# Recognizing a helical surface on a Bacteroidota four helix bundle protein

A binder that lies against helices has to fit between their projecting side chains. Where charged and nonpolar groups sit close together, it must cover the hydrocarbon without stripping water from charges that it cannot pair. A four helix bundle protein from Bacteroidota posed this problem for a 69-residue minibinder, which met it with two helices.

Target sequence: MEYIELEVWKESRIWVNNLYEITKKFPKDELYRLTSQMRRSAVSIPSNIAEGCGRRTSADTIQFLHVSRGSLYELETQLYLALDQNYVETEKHQILLSQILKCKKLLNGFINYYKIDKL

Starting binder sequence: GEELKKKKKELKAMYRMLAMLLDMAQQMAAQGEEPSPELMALIDQLLDQIEEVFAQMEELTEEEAAAAQ

Structure prediction before any mutation:
Amino acid sequence: MEYIELEVWKESRIWVNNLYEITKKFPKDELYRLTSQMRRSAVSIPSNIAEGCGRRTSADTIQFLHVSRGSLYELETQLYLALDQNYVETEKHQILLSQILKCKKLLNGFINYYKIDKL
Amino acid sequence: GEELKKKKKELKAMYRMLAMLLDMAQQMAAQGEEPSPELMALIDQLLDQIEEVFAQMEELTEEEAAAAQ
């Protein structure tokens, strides 16, 4: 199942790039607050996917993929906070949420892939 | 049982198809093209089908565990 692992990781890296571009527009006084927190959450997603893929058991892999999924939920919340402060326009925010939903579905599919052997 | 093995085989085939569709979408994006709505719908439907088959496998596993008690 190496192609799925690579594709989920590639997609999460695209998310990191998109988030960095979006947060460049945030006010400078957020640099060490919301901006850094959102970038940390975004980076955590591909980092924990890669960490999970390096593990020897499906149970260990699943644990790291759950951390990635948690970071997706954290980032989703942070996007709402950014919208509340008018750092992101409503239309762009809706597009970003749709992309996060797609990433959640992919990550759930990836987690389920590792659960096959446990059934 | 045999039903679970059949569903595992089906699920693995679905994951191979998913990898192909995701690669197609990524190649179009890399060329500056947006993936077609039809391709994106196929990926979404396949992910939903995967979740459905996985839920059926979990149900079968729980039934087998309950029967063993």
């Amino acid at each position: 199942m190496e192609y799925i692992e690579l594709e989920v990781w590639k997609e999460s890296r695209i998310w990191v790039n998109n988030l960095y571009e979006i947060t460049k527009k945030f006010p400078k006084d957020e640099l060490y607050r919301l901006t850094s927190q959102m970038r940390r959450s975004a980076v955590s997603i591909p980092s924990n996917i890669a960490e999970g893929c390096g593990r020897r058991t499906s149970a260990d892999t699943i644990q790291f993929l759950h951390v990635s999924r948690g970071s997706l939920y954290e980032l989703e919340t942070q996007l709402y906070l950014a919208l509340d402060q008018n750092y992101v326009e409503t239309e762009k925010h809706q597009i970003l949420l749709s992309q996060i939903l797609k990433c959640k579905k992919l990550l759930n599919g990836f987690i389920n892939y590792y659960k096959i052997d446990k059934l | 049982g045999e039903e679970l093995k059949k569903k595992k085989k089906e699920l693995k085939a679905m994951y191979r198809m998913l990898a192909m569709l995701l690669d197609m979408a990524q190649q179009m994006a890399a060329q500056g093209e947006e993936p077609s709505p039809e391709l994106m719908a196929l990926i979404d439907q396949l992910l939903d089908q995967i979740e459905e088959v996985f839920a059926q496998m979990e149900e079968l596993t729980e039934e087998e565990a309950a029967a063993a008690q």

All structures and effects on binding described here were computed, and none was measured in an experiment. Each trial edited the parent sequence, meaning the best binder up to that point, and was judged against it.

## The target's C-terminal stretch and its glutamate patch

The first trial combined L11I with E51T, and the modelled interface deteriorated. In the parent sequence, L11 on binder helix 1 rested against target I116, while E51 on helix 2 only grazed target N108 and N112. The variant could not be placed reliably, so its contacts were unknown. Both edits introduced side chains branched at the beta carbon, which helices tend to accommodate poorly, but their effects could not be separated.

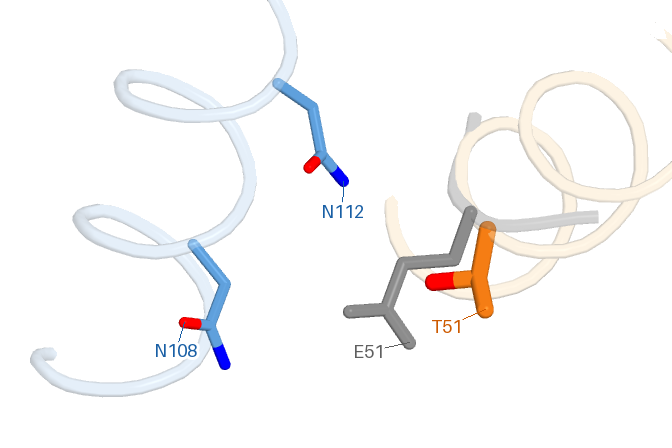
E51T near target N108 and N112, overlaid on the parent pose, with the old side chain gray, the new one orange and target residues blue. Dashes in these pictures mark polar contacts in a single prediction; the discussion ignores those that don't recur across predictions.

T61Y was also inferior by the score. The threonine, late in binder helix 2, had made only glancing contact with target L119. A bulky aromatic ring may have been hard to fit there, although the model offered no dependable arrangement in which to check this.

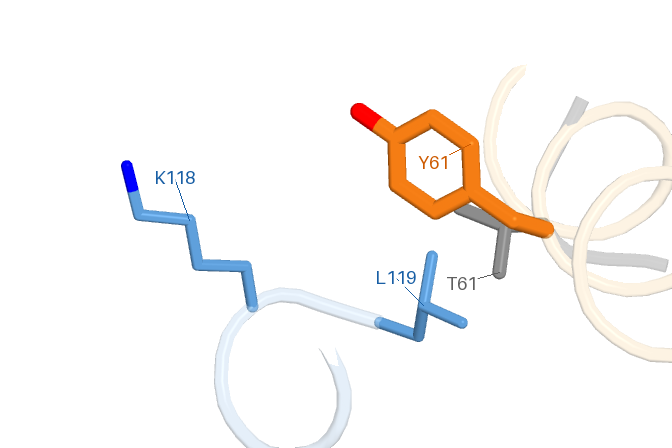
T61Y, overlaid on the parent pose, beside target K118 and L119.

A29R was predicted to boost binding. Alanine at this position on binder helix 1 had no consistent contact with the target, whereas arginine formed salt bridges with target E7 and E11. These glutamates lie one helical turn apart, and a long, positively charged side chain plausibly suited both the distance and their charge. A29R was carried into the parent sequence.

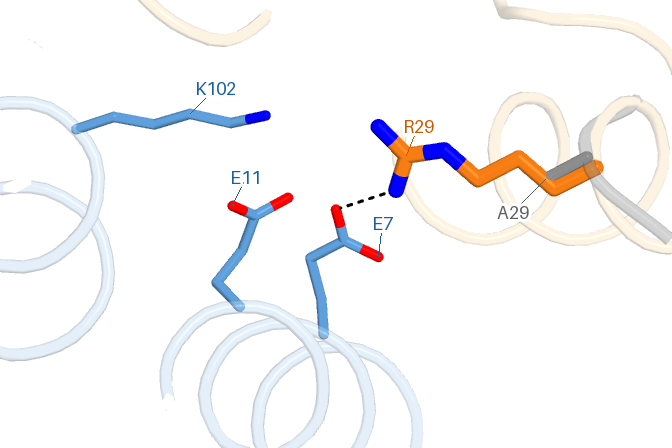
A29R with target E7, E11 and K102, the earlier binder overlaid on the variant's pose.

With R29M, the binder was far less likely to bind, by the model. Methionine is long and flexible but uncharged, so it could not reproduce the salt bridges to target E7 and E11, and no reliable complex emerged. Taken with the alanine, this suggested that reach was useful here when it delivered a positive charge. Arginine was retained.

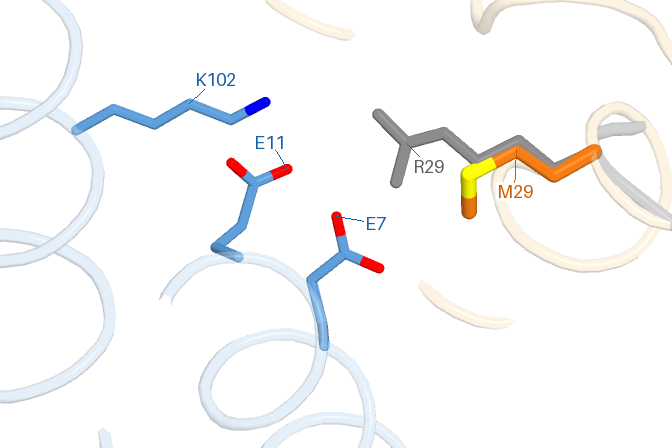
R29M, overlaid on the parent pose, with target E7, E11 and K102.

## The surface from target G109 to L119

Y15A was predicted to destabilize the complex severely. The tyrosine on binder helix 1 had lain against target G109, Y113 and I116 and hydrogen-bonded to the backbone of G109 and Y113. Glycine, having no side chain, leaves room on a helix for a large neighbor to approach the main chain. Alanine presumably could not fill that space, nor could its side chain make the bonds, and the variant's placement was uncertain.

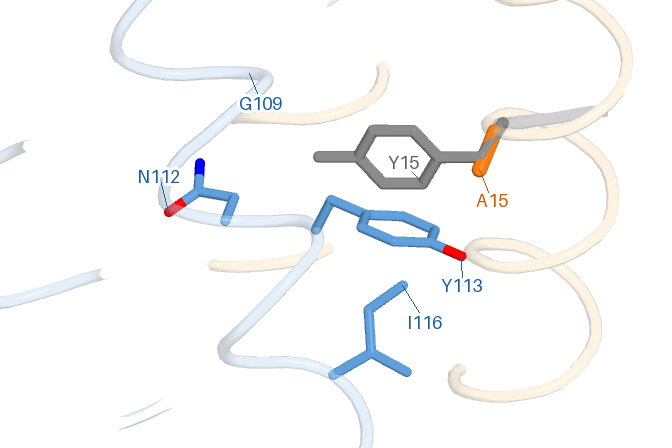
Y15A, overlaid on the parent pose, facing target G109, N112, Y113 and I116.

The edit M57V improved the modelled interface. On binder helix 2, valine touched target L119 just as methionine had, and the differences appeared elsewhere. Binder K8, A19 and L22 gained contact with target L119, I4 and E11, respectively, while binder D44 lost its packing against target K105 and binder F54 parted from target I116. The shorter side chain may have let the helices settle differently, but the local contact did not explain the gain. M57V joined A29R in the parent sequence.

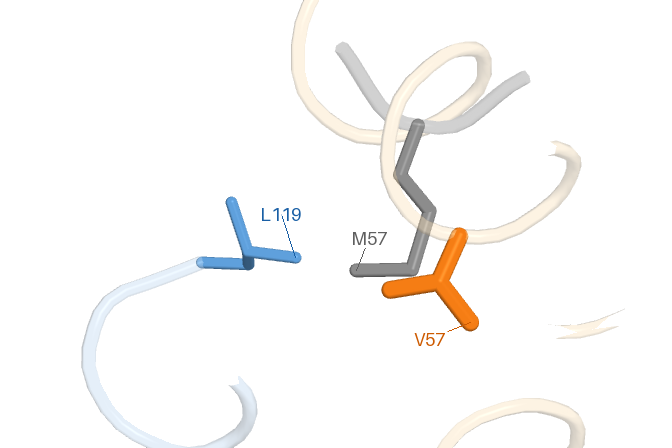
M57V beside target L119.

F54T was predicted to diminish binding sharply. The phenylalanine on binder helix 2 had spanned target N112, K115 and L119, offering a broad nonpolar face to the leucine and to the hydrocarbon portions of the other two. The variant yielded no trustworthy pose. Threonine, being small and partly polar, probably could not cover the same surface.

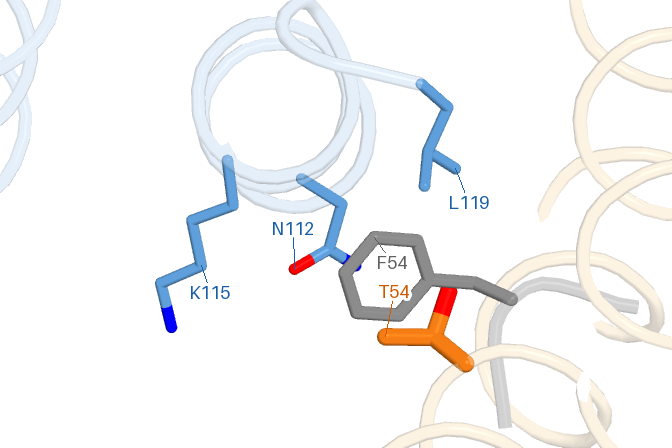
F54T with target N112, K115 and L119.

E58R, one turn farther along, left the score essentially unchanged. Glutamate and arginine alike only brushed target L119, which suggested that the sign of the charge mattered little at this edge. The parent sequence kept E58.

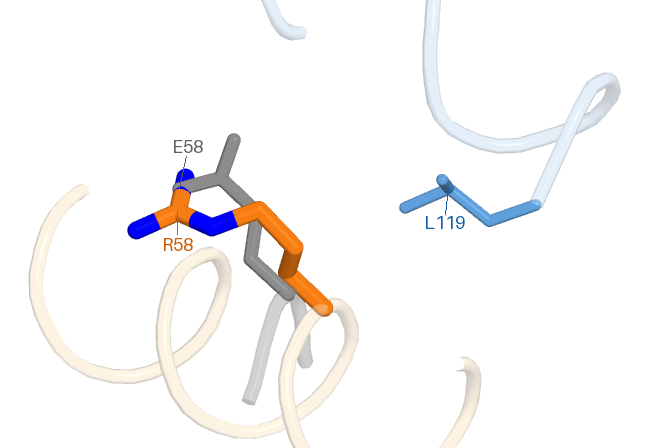
E58R near target L119.

L11V was far inferior by the score. Valine still reached target I116, but contacts changed along binder helix 1. A19 lost target I4, L22 exchanged target E11 for I4, and Q26 met target L6. Binder R29 also regained a salt bridge to target E7, and binder D23 no longer sat close to that like charge. These apparently favorable changes did not compensate, perhaps because the shorter, beta-branched side chain fitted less snugly or supported the helix less well.

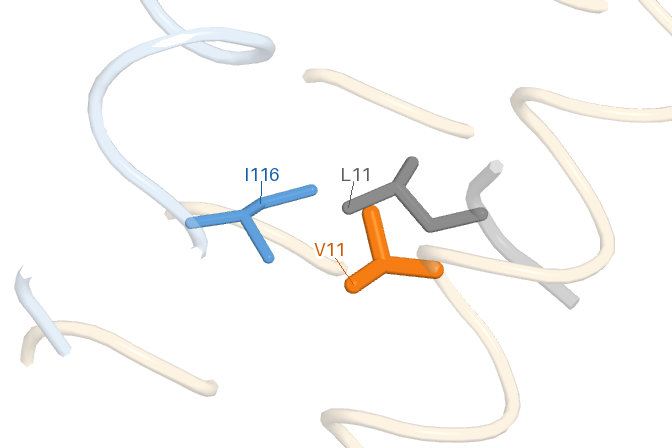
L11V against target I116.

Under Y15E, the modelled interface deteriorated greatly. The model could not settle on a position for the binder. Glutamate lacks the ring that had covered target G109, Y113 and I116, and its carboxylate cannot donate a hydrogen bond to a backbone carbonyl. The cost of burying a charge may have added to the loss.

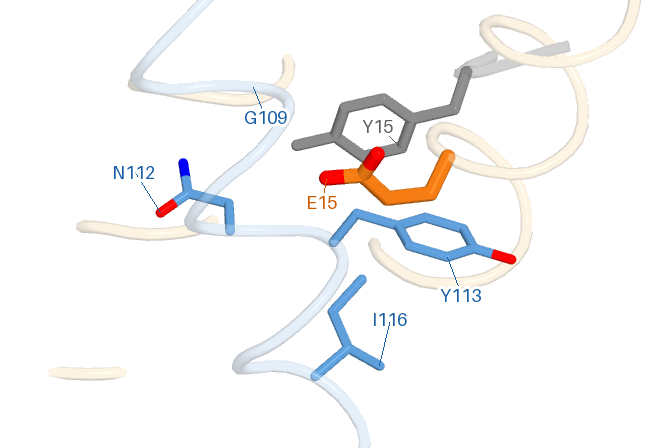
Y15E with target G109, N112, Y113 and I116.

## Binder helix 1 near target Y3, I4 and E7

A19K made the binder much less likely to bind, by the model. The alanine had nestled against target Y3 and I4, whereas lysine touched only Y3. Binder L18 also lost target I4, binder L22 lost target E11, and a salt bridge from binder K12 to target D117 disappeared, although binder R29 gained one with target E7. The spread of these losses suggested that a long side chain disturbed a close approach between the helices.

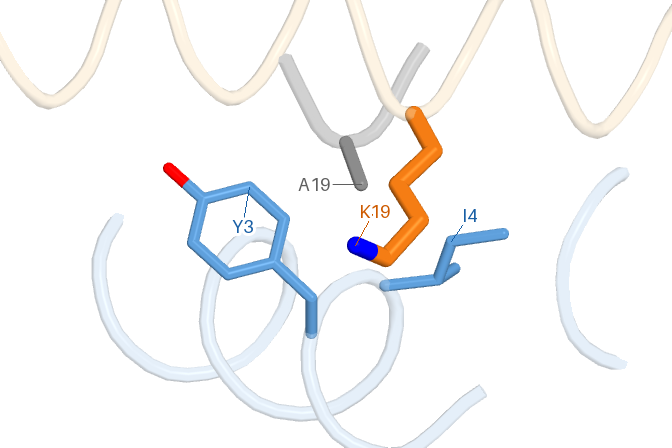
A19K beside target Y3 and I4.

Y15A and D23I together were predicted to destabilize the complex greatly. Binder A15 still touched target Y113 and I116, but the contact with G109 and the backbone hydrogen bonds were gone. Binder I23 met target Y3, where the aspartate had sat against the like charge of target E7. The pose shifted, and binder K12 left target D117 to replace binder K8 in bonding to the backbone of target L119. Since Y15A had already fared very badly alone, the trial said little about isoleucine at position 23.

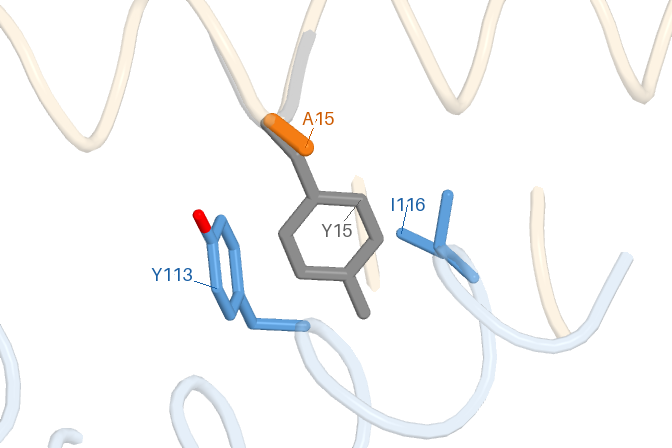
Y15A with target Y113 and I116, the earlier binder overlaid on the variant's pose.

D23H and T61A together were superior by the score. Histidine kept the contact with target E7 and replaced the close approach of two negative charges with a hydrogen bond. On binder helix 2, alanine lay against target L119, as threonine by then did. Relief of repulsion was the more evident explanation, but neither edit was tested alone. Both passed into the parent sequence.

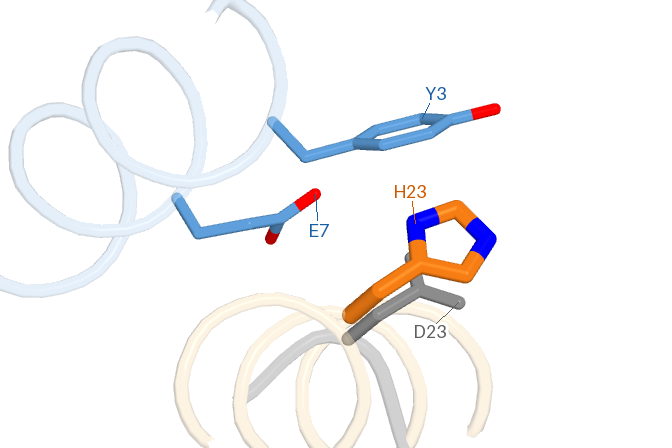
D23H with target Y3 and E7.

## The target helix from K105 to I116

L47D caused a large deterioration in the modelled interface. The leucine on binder helix 2 had covered target K105 and L106. Aspartate stayed against K105 and formed a salt bridge with it, but lost L106, while binder D44 lost its own bridge to that lysine. The edit thus appeared to give up nonpolar contact merely to exchange one ion pair for another.

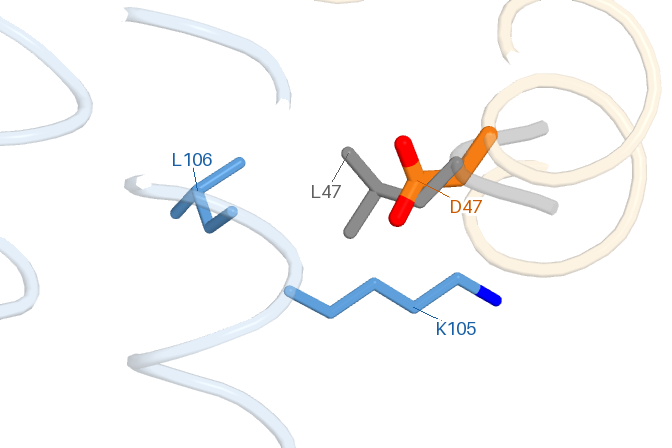
L47D against target K105 and L106.

By the model, F54K left the binder far less likely to bind. No well-defined complex was obtained. Where the ring had met target N112, K115 and L119, lysine would offer a narrow chain and a positive charge near that of K115. As with threonine, the loss of a broad nonpolar surface was a likely cause.

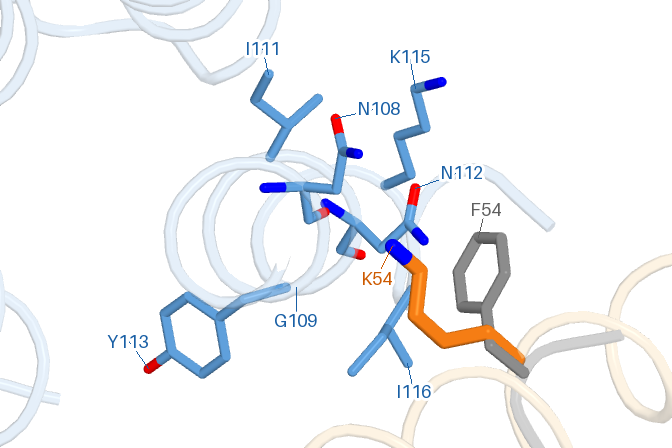
F54K, overlaid on the parent pose, among target residues including N112, K115 and I116.

L11V, tried again in the updated parent sequence, was predicted to diminish binding, though less severely than before. Valine preserved the contact with target I116, and binder F54 gained one with the same residue. The contacts therefore did not account for the decline, but leucine was preferred in both backgrounds.

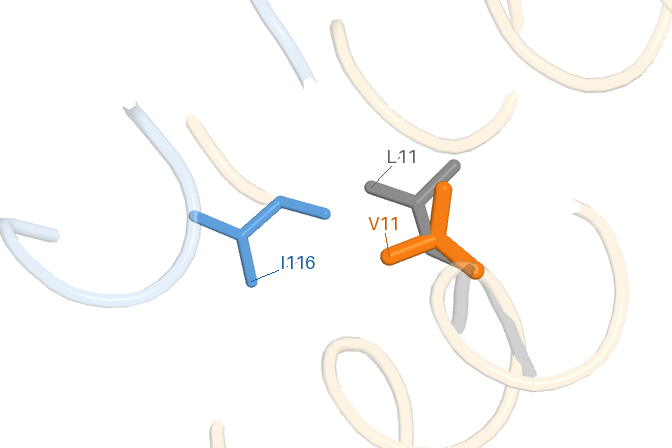
L11V beside target I116.

The pair Y15F and F54R proved far inferior by the score. Phenylalanine at binder position 15 kept a ring but lacked the hydroxyl for bonding to the backbone of target G109 and Y113. Arginine at position 54 put a charge where a ring had met target K115 and L119. The variant could not be positioned with any certainty, and because other replacements of F54 had been very damaging alone, the value of the hydroxyl remained unresolved.

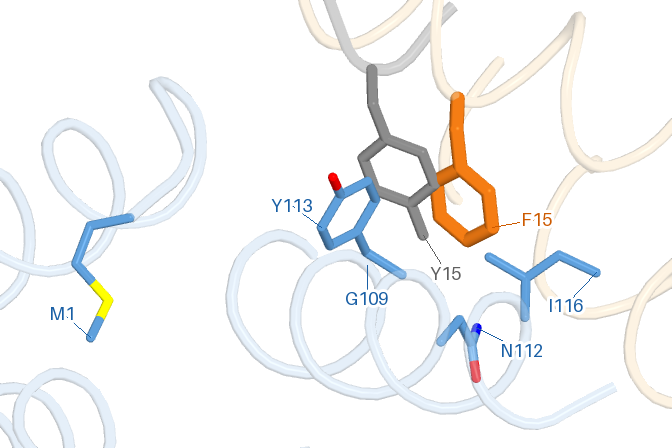
Y15F with target M1, G109, N112, Y113 and I116.

## The middle of binder helix 1

L22A was predicted to destabilize the complex markedly. Leucine had lain along target E7 and E11, whereas alanine touched target Y3 and I4. Binder H23 lost both its packing and its hydrogen bond with target E7, and binder A19 lost target Y3. New contacts from binder Q26 to target L6 and from binder R29 to target E7 did not make up for this. The leucine may have covered the glutamates' hydrocarbon stems while keeping its neighbors in register.

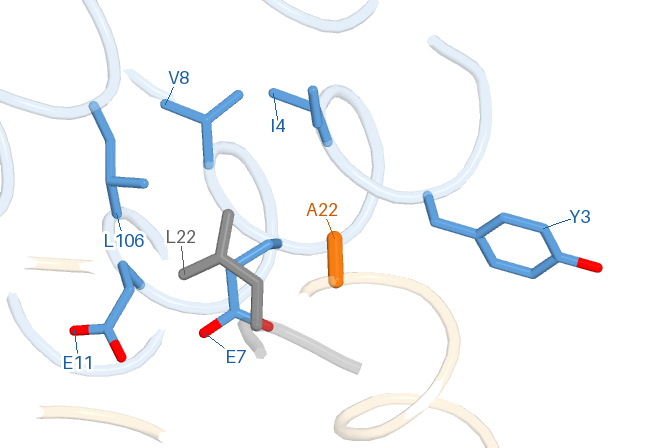
L22A among target Y3, I4, E7, V8, E11 and L106.

Y15N combined with H23R was predicted to diminish binding greatly. Asparagine reached target Y113 and I116 but missed G109 and made neither backbone hydrogen bond. Arginine lay against target Y3 instead of pairing with E7, and binder Q26 lost a hydrogen bond to target E11. The loss could not be divided between the edits, although it agreed with every other trial that removed Y15.

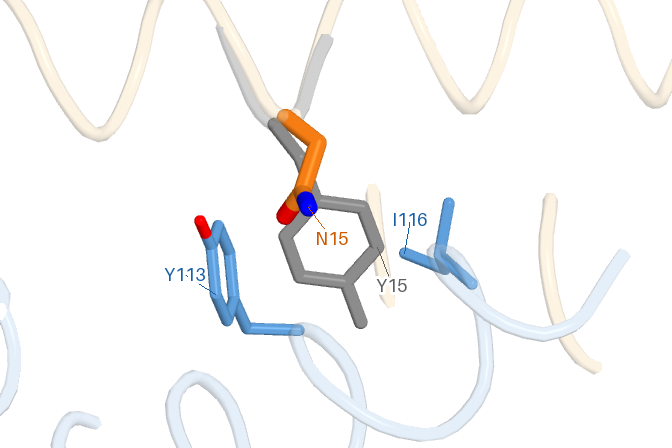
Y15N with target Y113 and I116, the earlier binder overlaid on the variant's pose.

## The interface as a whole

The best design carried D23H, A29R, M57V and T61A. It was far superior to the start by the score, and its interface was modelled with confidence.

Final binder sequence: GEELKKKKKELKAMYRMLAMLLHMAQQMRAQGEEPSPELMALIDQLLDQIEEVFAQVEELAEEEAAAAQ

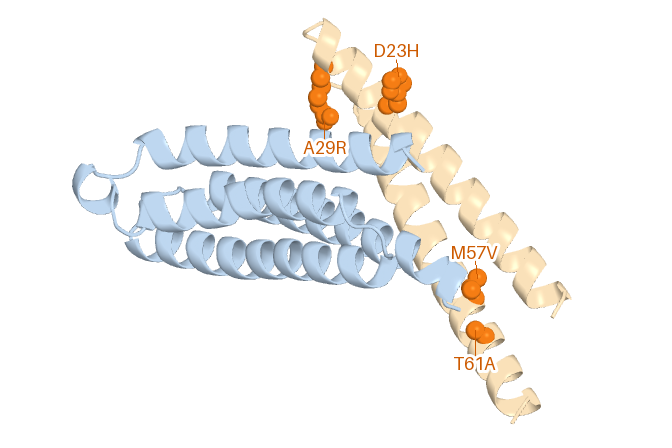
The final complex, with the target pale blue, the binder pale orange and the side chains that differ from the start as orange spheres.

The predictions favored a binder built around aromatic and aliphatic contacts. Binder position 15 called for tyrosine, lying over target G109, Y113 and I116 and bonding to the backbone, and position 54 for phenylalanine against target N112, K115 and L119. Leucine was preferred at binder position 11 against target I116, at 22 along target E7 and E11, and at 47 over target K105 and L106. A small alanine suited position 19 beside target Y3 and I4, and valine outperformed methionine at 57 beside target L119.

Around these contacts, the model favored partners for the target's glutamates: arginine at binder position 29, paired in the final design with target E11, and histidine at 23 beside target E7, the latter supported only in combination with alanine at 61. Position 58 accepted either charge. The changes to avoid, by the predictions, were shortening the leucines, replacing either aromatic with a small or charged residue, placing bulk at 19 or 61, removing the positive charge at 29, and trading nonpolar contact for a salt bridge to a lysine that already had partners.